Interviewer: One leucine stands out on this target, a plasmid replication protein from Lactobacillales: it sits on a strand, ringed by residues of our nanobody. Both chains are numbered sequentially, without antibody numbering.

The target is: MKNEEYKTIKELADDLGVTKQTVQYHYKSFADKETVLSDKGAILLDRRLQELLSEKIGKKNIEKPTK

The starting binder is: QVQLQESGGGLVQAGGSLTLSCAVSGLISSDYIIGWFRQAPGKEREFVAAIDWGDGRLYYTDSVKGRFTISRDNAKNTVFLQMNSLKPEDTAVYYCAALNRRDYDGDLYVEDFSYWGQGTQVTVSS

Predicted structure:
Amino acid sequence: MKNEEYKTIKELADDLGVTKQTVQYHYKSFADKETVLSDKGAILLDRRLQELLSEKIGKKNIEKPTK
Amino acid sequence: QVQLQESGGGLVQAGGSLTLSCAVSGLISSDYIIGWFRQAPGKEREFVAAIDWGDGRLYYTDSVKGRFTISRDNAKNTVFLQMNSLKPEDTAVYYCAALNRRDYDGDLYVEDFSYWGQGTQVTVSS
């Protein structure tokens, strides 16, 4: 029934070269108040969220995010 | 001393509804994530749903999203799991659990929760 390619927060953080906490921080800024988890409790990011987070985090890393 | 007490379990026909309650005492609820896990005989305990008391975010496993709703009553310090469209696969002992938000790292693994209730049986007949 479900055919989406999910990644966990850790997997996306590894792909982007940032900490798990960095991805978690930016994930919270999206409007969705409900999060899908695996049956083991890992946050599951669908393709849309992966793309949104990658763009947001990649732009901040390029711009030196120390403010 | 933290205590979690589940209630509301029972026998229900497939397609039916049931509401579970978890009465929480001995903690400052805004410091905690309160979750529901379930375990069927011979299977691992699995995540069902959770509510972050501090920021109000809701968490659901994919298989219950759209059918189950987690909520709370702040005055009664109680968390509810409204279960609709129940299926035989939902048959399990349901456990309420608490995780201190200071220990939260983004995921809600069963081993991260520090406090547990004793469980309430939900049986869904076909």

What happens around that leucine?

Designer: All the structures here are models, so every effect on binding is a prediction rather than a measurement. The target's Leu37 touches the binder's Phe47, Tyr59 and Leu108. Binder residues 58 to 62, running from CDR2 into the framework, pair backbone to backbone with the target's Lys33 to Leu37. CDR3 lies across the target's Lys40 to Ile43 loop and reaches the helix carrying Lys20 and Gln24.

Interviewer: Following R57H+L108M, how does the binder compare with the parent sequence, meaning our best so far?

Designer: It is predicted to bind comparably, so the parent stays. In CDR2, Arg57 hydrogen-bonds to the target's Thr35 and Asp32 backbone. His57 keeps those bonds, adds the Lys33 backbone and rests against Lys33 and Glu34. In CDR3, Met108 preserves leucine's contact with Leu37 and its backbone bond to Gly41. The binder's Thr61 also gains a bond to Asp39, yet the additions bring no net benefit.

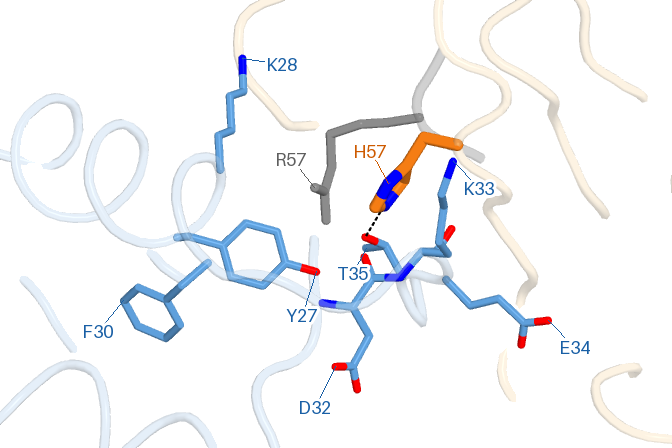
R57H near the target's Asp32, Lys33, Glu34 and Thr35, with the old side chain gray, the new one orange and target residues blue. The close-ups each come from a single predicted structure, whose polar contacts are dashed; the text goes by what most predictions agree on, which may be fewer bonds.

Interviewer: Does Y109S+S114I make the association less stable?

Designer: Yes, it is computed to be less stable. Tyr109 in CDR3 covers the target's Lys40, Gly41 and Ala42, while Ser114 has no lasting contact. The variant has no reliable placement on the target. I suspect the missing ring, though the swaps come together.

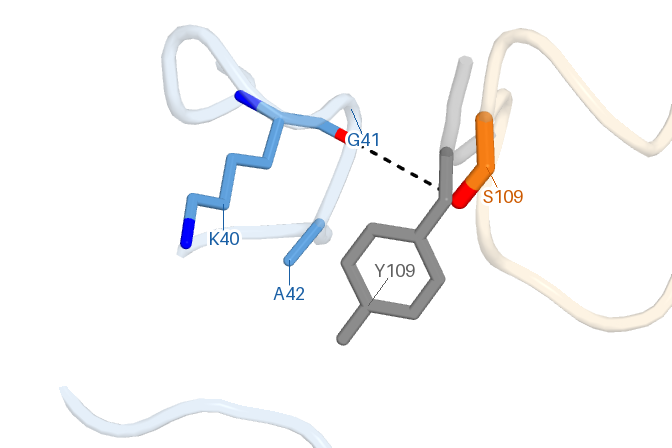
Y109S beside the target's Lys40, Gly41 and Ala42.

Interviewer: Is binding impaired by D105Y+V110A?

Designer: No, predicted binding is preserved, without displacing the parent. Tyr105 in CDR3 gives up aspartate's salt bridge with the target's Lys20 but keeps the backbone bond to Gln24. Ala110 loses only valine's glancing contact with Lys40. That salt bridge seems to contribute little.

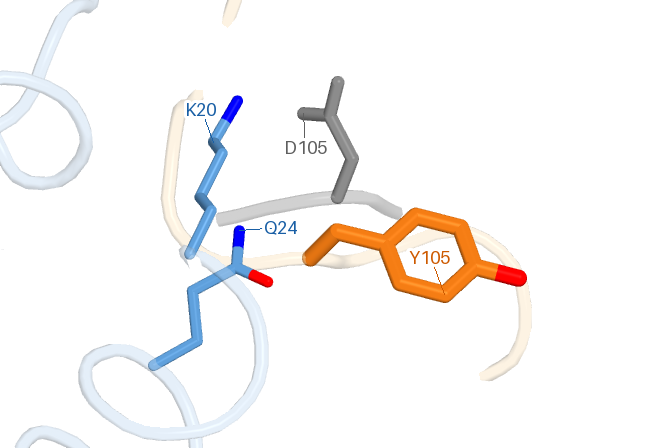
D105Y with the target's Lys20 and Gln24.

Interviewer: Is D105T deleterious?

Designer: No, it is neutral in the models, and we keep aspartate. Threonine loses both the Lys20 bridge and the Gln24 bond, merely brushing Gln24. The binder's Asp107 also pairs with Lys20 in the parent, which may make Asp105 dispensable.

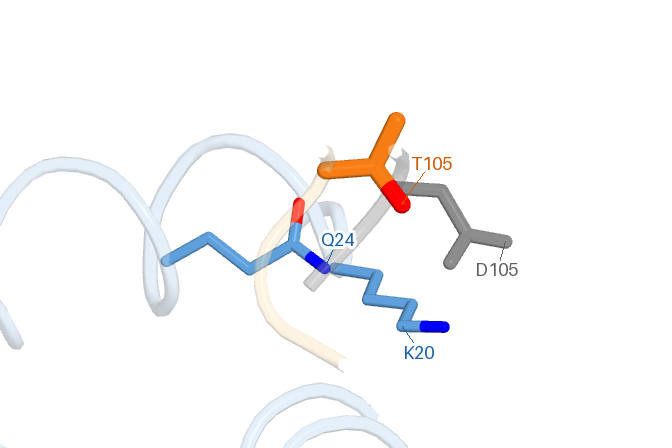
D105T near the target's Lys20 and Gln24.

Interviewer: If we make L108P, do we lose affinity?

Designer: Yes, predicted affinity falls. Leu108 presses against the target's Leu37 and bonds through its backbone to Gly41, whereas the proline variant finds no convincing fit. Proline lacks an amide hydrogen, restricts the backbone and has less reach, any of which could disrupt that arrangement.

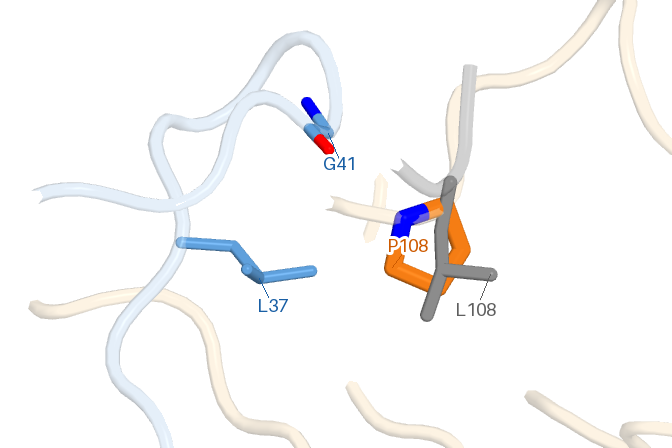
L108P laid onto the parent's pose, with the target's Leu37 and Gly41.

Interviewer: With Y109E, does the binder hold onto the target any differently?

Designer: Yes, it is expected to lose hold. Glutamate might seem a natural partner for the target's Lys40, but the models cannot settle on a complex. Tyrosine's ring spreads over Lys40, Gly41 and Ala42, and a flexible, charged side chain probably cannot replace that flat surface.

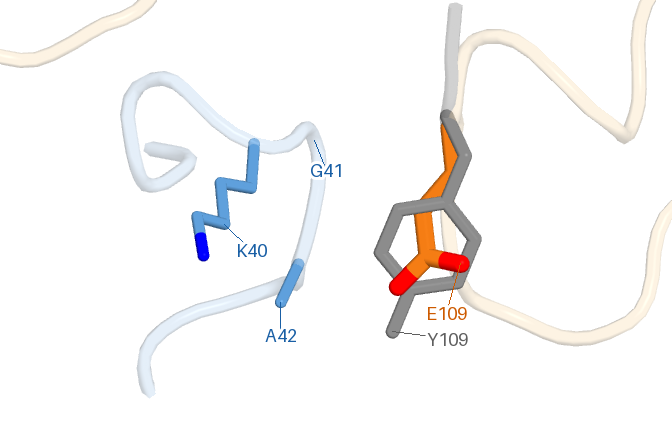
Y109E facing the target's Lys40, Gly41 and Ala42.

Interviewer: How does Y109N compare with the parent sequence?

Designer: It is predicted to bind worse, again without a dependable pose. Asparagine is neutral, so charge alone is unlikely to explain the trouble here. The target's Gly41 has no side chain, leaving loop backbone that a broad ring can lie against and a small amide probably covers poorly.

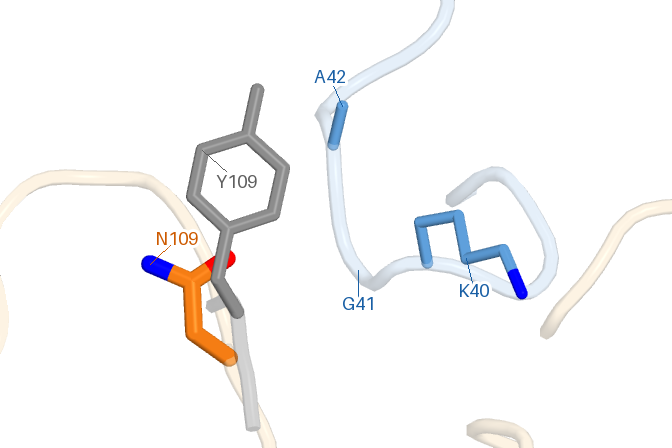
Y109N at the target's Lys40, Gly41 and Ala42.

Interviewer: Does Y104P+Y109A destabilize the association?

Designer: Yes, modelled stability drops, and the binder's position becomes uncertain. Tyr104 in CDR3 only grazes the target's Ile43, though proline could reshape the binder's loop. Ala109 removes the ring from the Lys40 to Ala42 patch. That fits the earlier losses, but I cannot divide the blame.

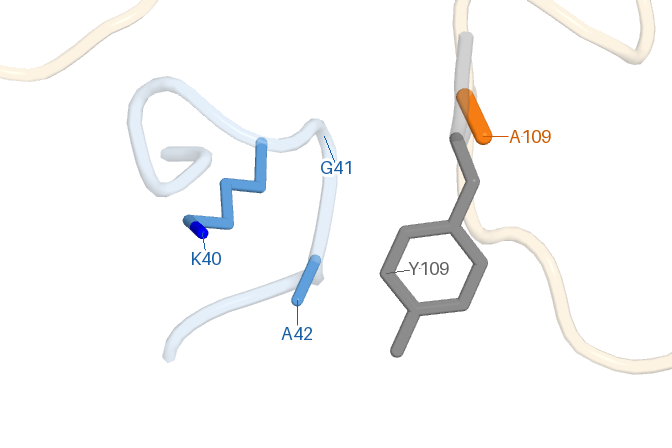
Y109A with the target's Lys40, Gly41 and Ala42.

Interviewer: Is binding impaired by R57Q+Y109F?

Designer: Not at all; predicted binding is enhanced, and this becomes the parent sequence. Gln57 keeps the bonds to the target's Thr35 and Asp32 backbone, while also touching Lys33 and bonding to its backbone. Phe109 covers the same residues as tyrosine, so the hydroxyl looks unnecessary. Removing a positive charge beside Lys33 may help, but this pair doesn't isolate either swap.

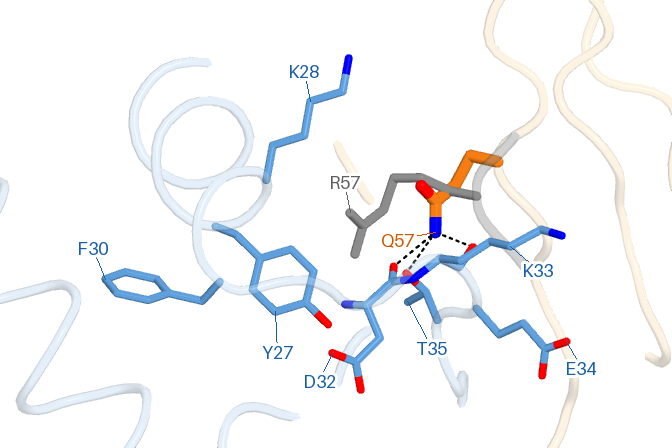
R57Q among the target's Asp32, Lys33, Glu34 and Thr35.

Interviewer: Is L58Q+F109D deleterious?

Designer: Yes, severely so in the predictions. Leu58 in CDR2 leans on the target's Glu34 and makes backbone bonds with Lys33 and Thr35, while Phe109 covers the loop around Gly41. With both turned polar, no credible complex emerges. Separate parts of the interface are altered at once, and either could account for the loss.

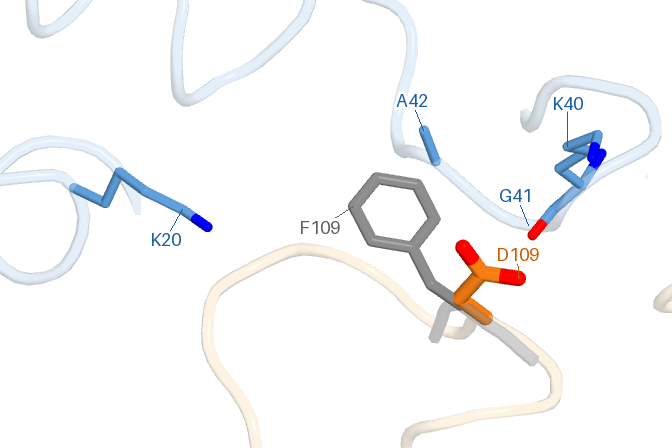
F109D near the target's Lys40, Gly41 and Ala42.

Interviewer: If we make L58H, do we lose affinity?

Designer: Yes, computed affinity falls, and the pose is no longer trustworthy. Histidine could in principle make the same backbone bonds to Lys33 and Thr35, so the side chain seems to matter. Leucine may sit better against the hydrocarbon part of the target's Glu34 and so steady the pairing.

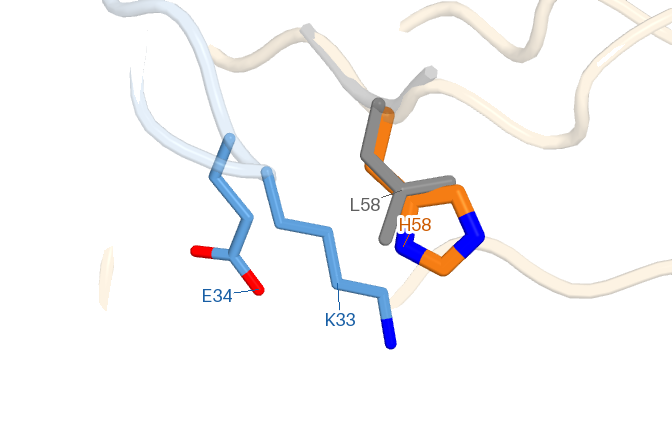
L58H laid onto the parent's pose, beside the target's Lys33 and Glu34.

Interviewer: Does the Y104D variant hold on any differently?

Designer: Yes, it is predicted to hold on better, and we carry it forward. In this parent, Tyr104 just skims the target's Gln24, and Asp104 just skims Lys28. Elsewhere, the binder's Gly56 gains a backbone bond to Lys33, and Phe47 loses touch with Gly41. A negative charge may suit this lysine-bearing helix, but no salt bridge appears, and the contacts don't fully explain the gain.

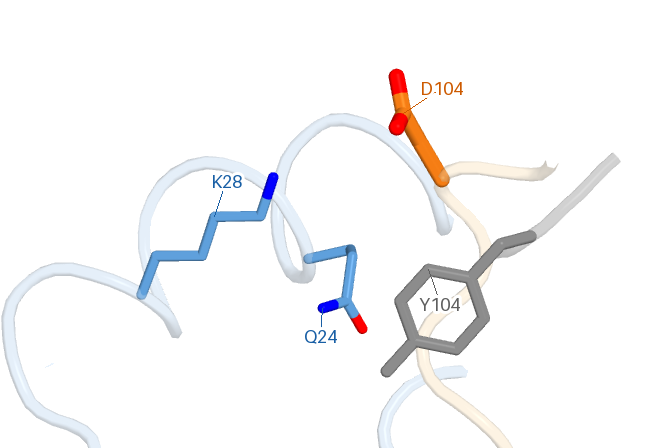
Y104D near the target's Gln24 and Lys28.

Interviewer: Following L58R+Y59N, how does binding compare?

Designer: It is predicted to be far worse, with no well-defined complex. Leu58 loses its nonpolar side chain beside the target's Glu34, and Tyr59 loses the ring that lies on Thr35 and Leu37. Both sit in the CDR2 stretch that pairs with the target's strand, so I infer that the pairing needs side-chain support, though their shares are unknown.

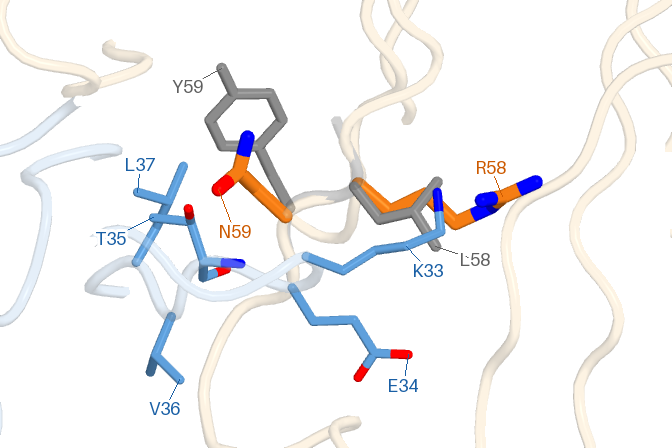
L58R+Y59N laid onto the parent's pose, along the target's Lys33 to Leu37.

Interviewer: Does L108I make the association less stable?

Designer: Yes, much less stable in the models, which no longer place the binder with confidence. Isoleucine is as large and as hydrophobic as leucine, but it branches right beside the backbone. That may disturb the bond to Gly41 or the fit against Leu37. It would also explain why unbranched methionine is tolerated and proline is not.

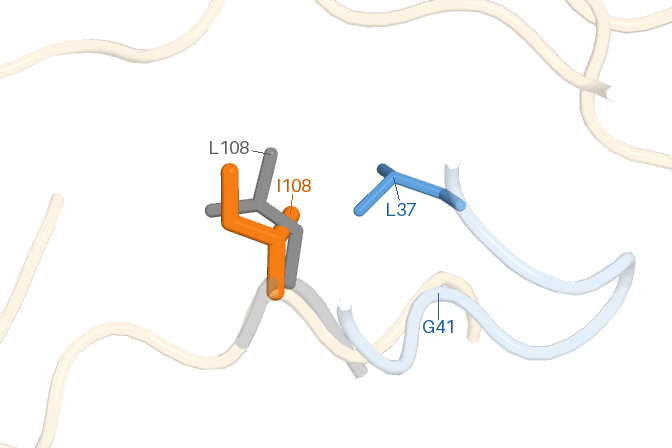
L108I with the target's Leu37 and Gly41.

Interviewer: Is binding impaired by Q57R+F109Y?

Designer: Yes, predicted binding is impaired. These swaps restore the starting residues. Arg57 now only brushes the target's Ala31, Asp32 and Lys33, losing glutamine's hydrogen bonds, and the binder's Gly56 loses its bond to Lys33. Tyr109 covers the same patch as phenylalanine, which points toward position 57.

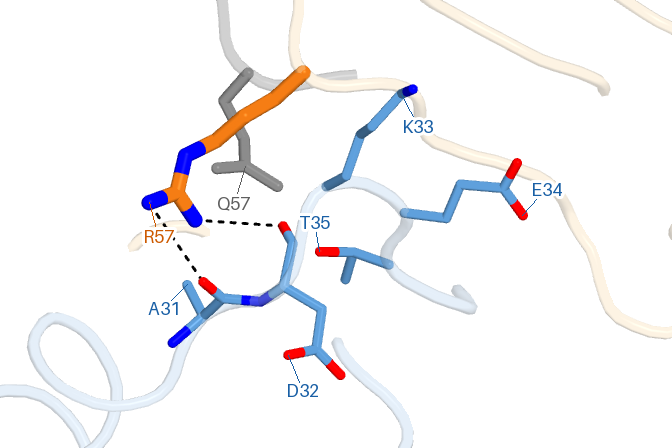
Q57R near the target's Ala31, Asp32, Lys33 and Thr35.

Interviewer: Is Q57R alone deleterious?

Designer: Yes, the models find it deleterious even with Phe109 in place. Hydrogen bonds to Asp32, Lys33 and Thr35 again give way to fleeting contacts, and the Gly56 bond goes too. This isolates glutamine's advantage in the current parent. Its shorter, neutral amide probably suits this turn better than a long cation beside Lys33.

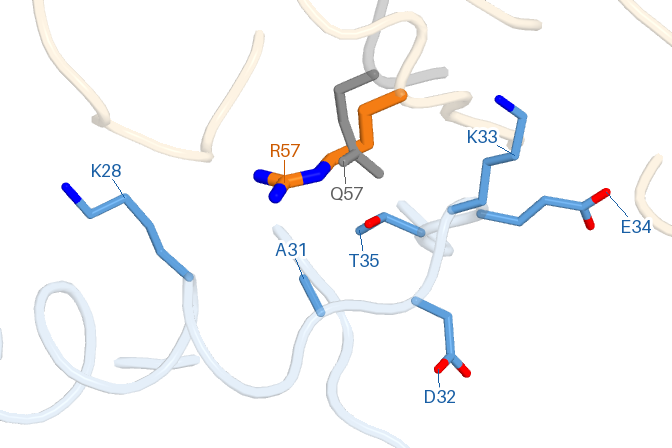
Q57R with the target's Lys28, Asp32, Lys33 and Thr35.

Interviewer: If we make D107W, do we lose affinity?

Designer: Yes, predicted affinity falls steeply. Asp107 in CDR3 forms a salt bridge with the target's Lys20, touches Ala42 and bonds to the Ile43 backbone, linking helix and loop. The tryptophan variant has no reliable pose. Lost polar bonds and added bulk are both plausible causes.

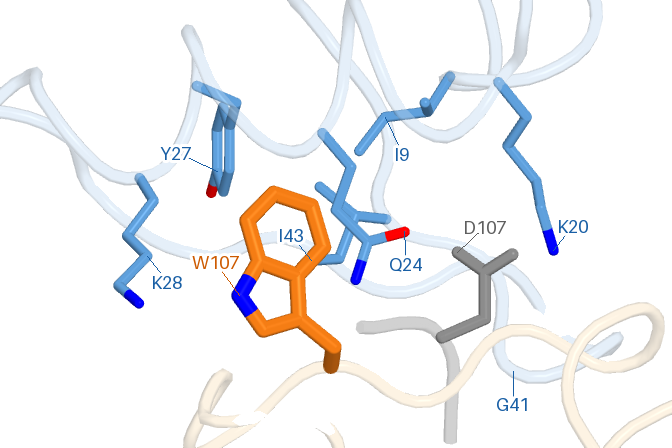
D107W near the target's Lys20, Gly41 and Ile43.

Interviewer: With G106L, does the binder hold on any differently?

Designer: Yes, it is predicted to hold on far better, and it becomes the parent sequence. Gly106 in CDR3 hardly reaches the target's Gln24 and Ile43. Leu106 nestles against Gln24, Tyr27 and Lys28 and makes a backbone bond to Gln24, apparently covering a helix face that glycine leaves bare.

The binder also gains backbone bonds from Asp104 to Gln24 and from Val110 to Lys40, and Phe47 settles against Asp39. These seem to outweigh the lost contacts of Gly56 with Lys33, Lys65 with Val36 and Phe109 with Lys40.

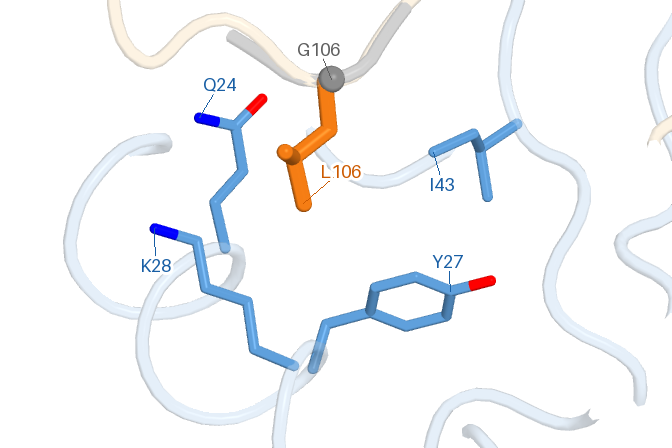
G106L with the target's Gln24, Tyr27, Lys28 and Ile43.

Interviewer: Which design is best overall?

Designer: The one carrying R57Q+Y104D+G106L+Y109F. It is predicted to bind far better than the start, although its modelled interface is only moderately certain.

Its sequence is: QVQLQESGGGLVQAGGSLTLSCAVSGLISSDYIIGWFRQAPGKEREFVAAIDWGDGQLYYTDSVKGRFTISRDNAKNTVFLQMNSLKPEDTAVYYCAALNRRDDDLDLFVEDFSYWGQGTQVTVSS

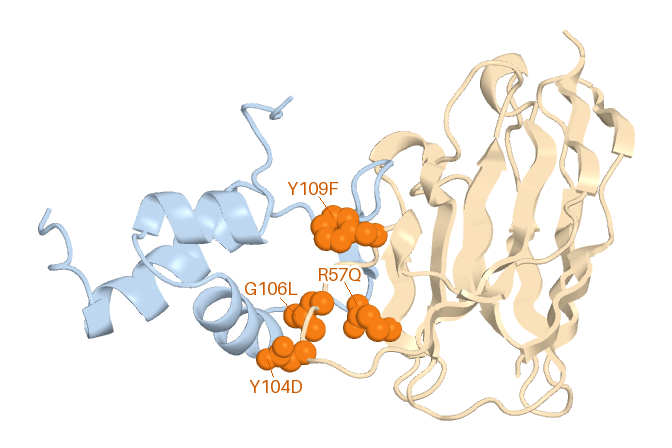
The whole final complex, with the target pale blue, the binder pale orange and side chains that differ from the start as orange spheres.

Interviewer: So what does this target want from a binder?

Designer: Along the target's strand, the predictions favor backbone pairing supported by the binder's Leu58, Tyr59 and Tyr60, with Phe47 beside Leu37 and glutamine at 57. In CDR3, they favor leucine at 106 against the Gln24, Tyr27 and Lys28 helix face, aspartate at 107 facing Lys20, leucine or perhaps methionine at 108 on Leu37, and an aromatic ring at 109 over Gly41 and Ala42. Aspartate is preferred to tyrosine at 104, while 105 is forgiving.

They argue against arginine at 57, polar replacements at 58, tryptophan at 107, proline or isoleucine at 108, and small or charged residues at 109. Despite the target's many lysines, the predictions mainly favor well-shaped nonpolar side chains around an intact set of backbone hydrogen bonds.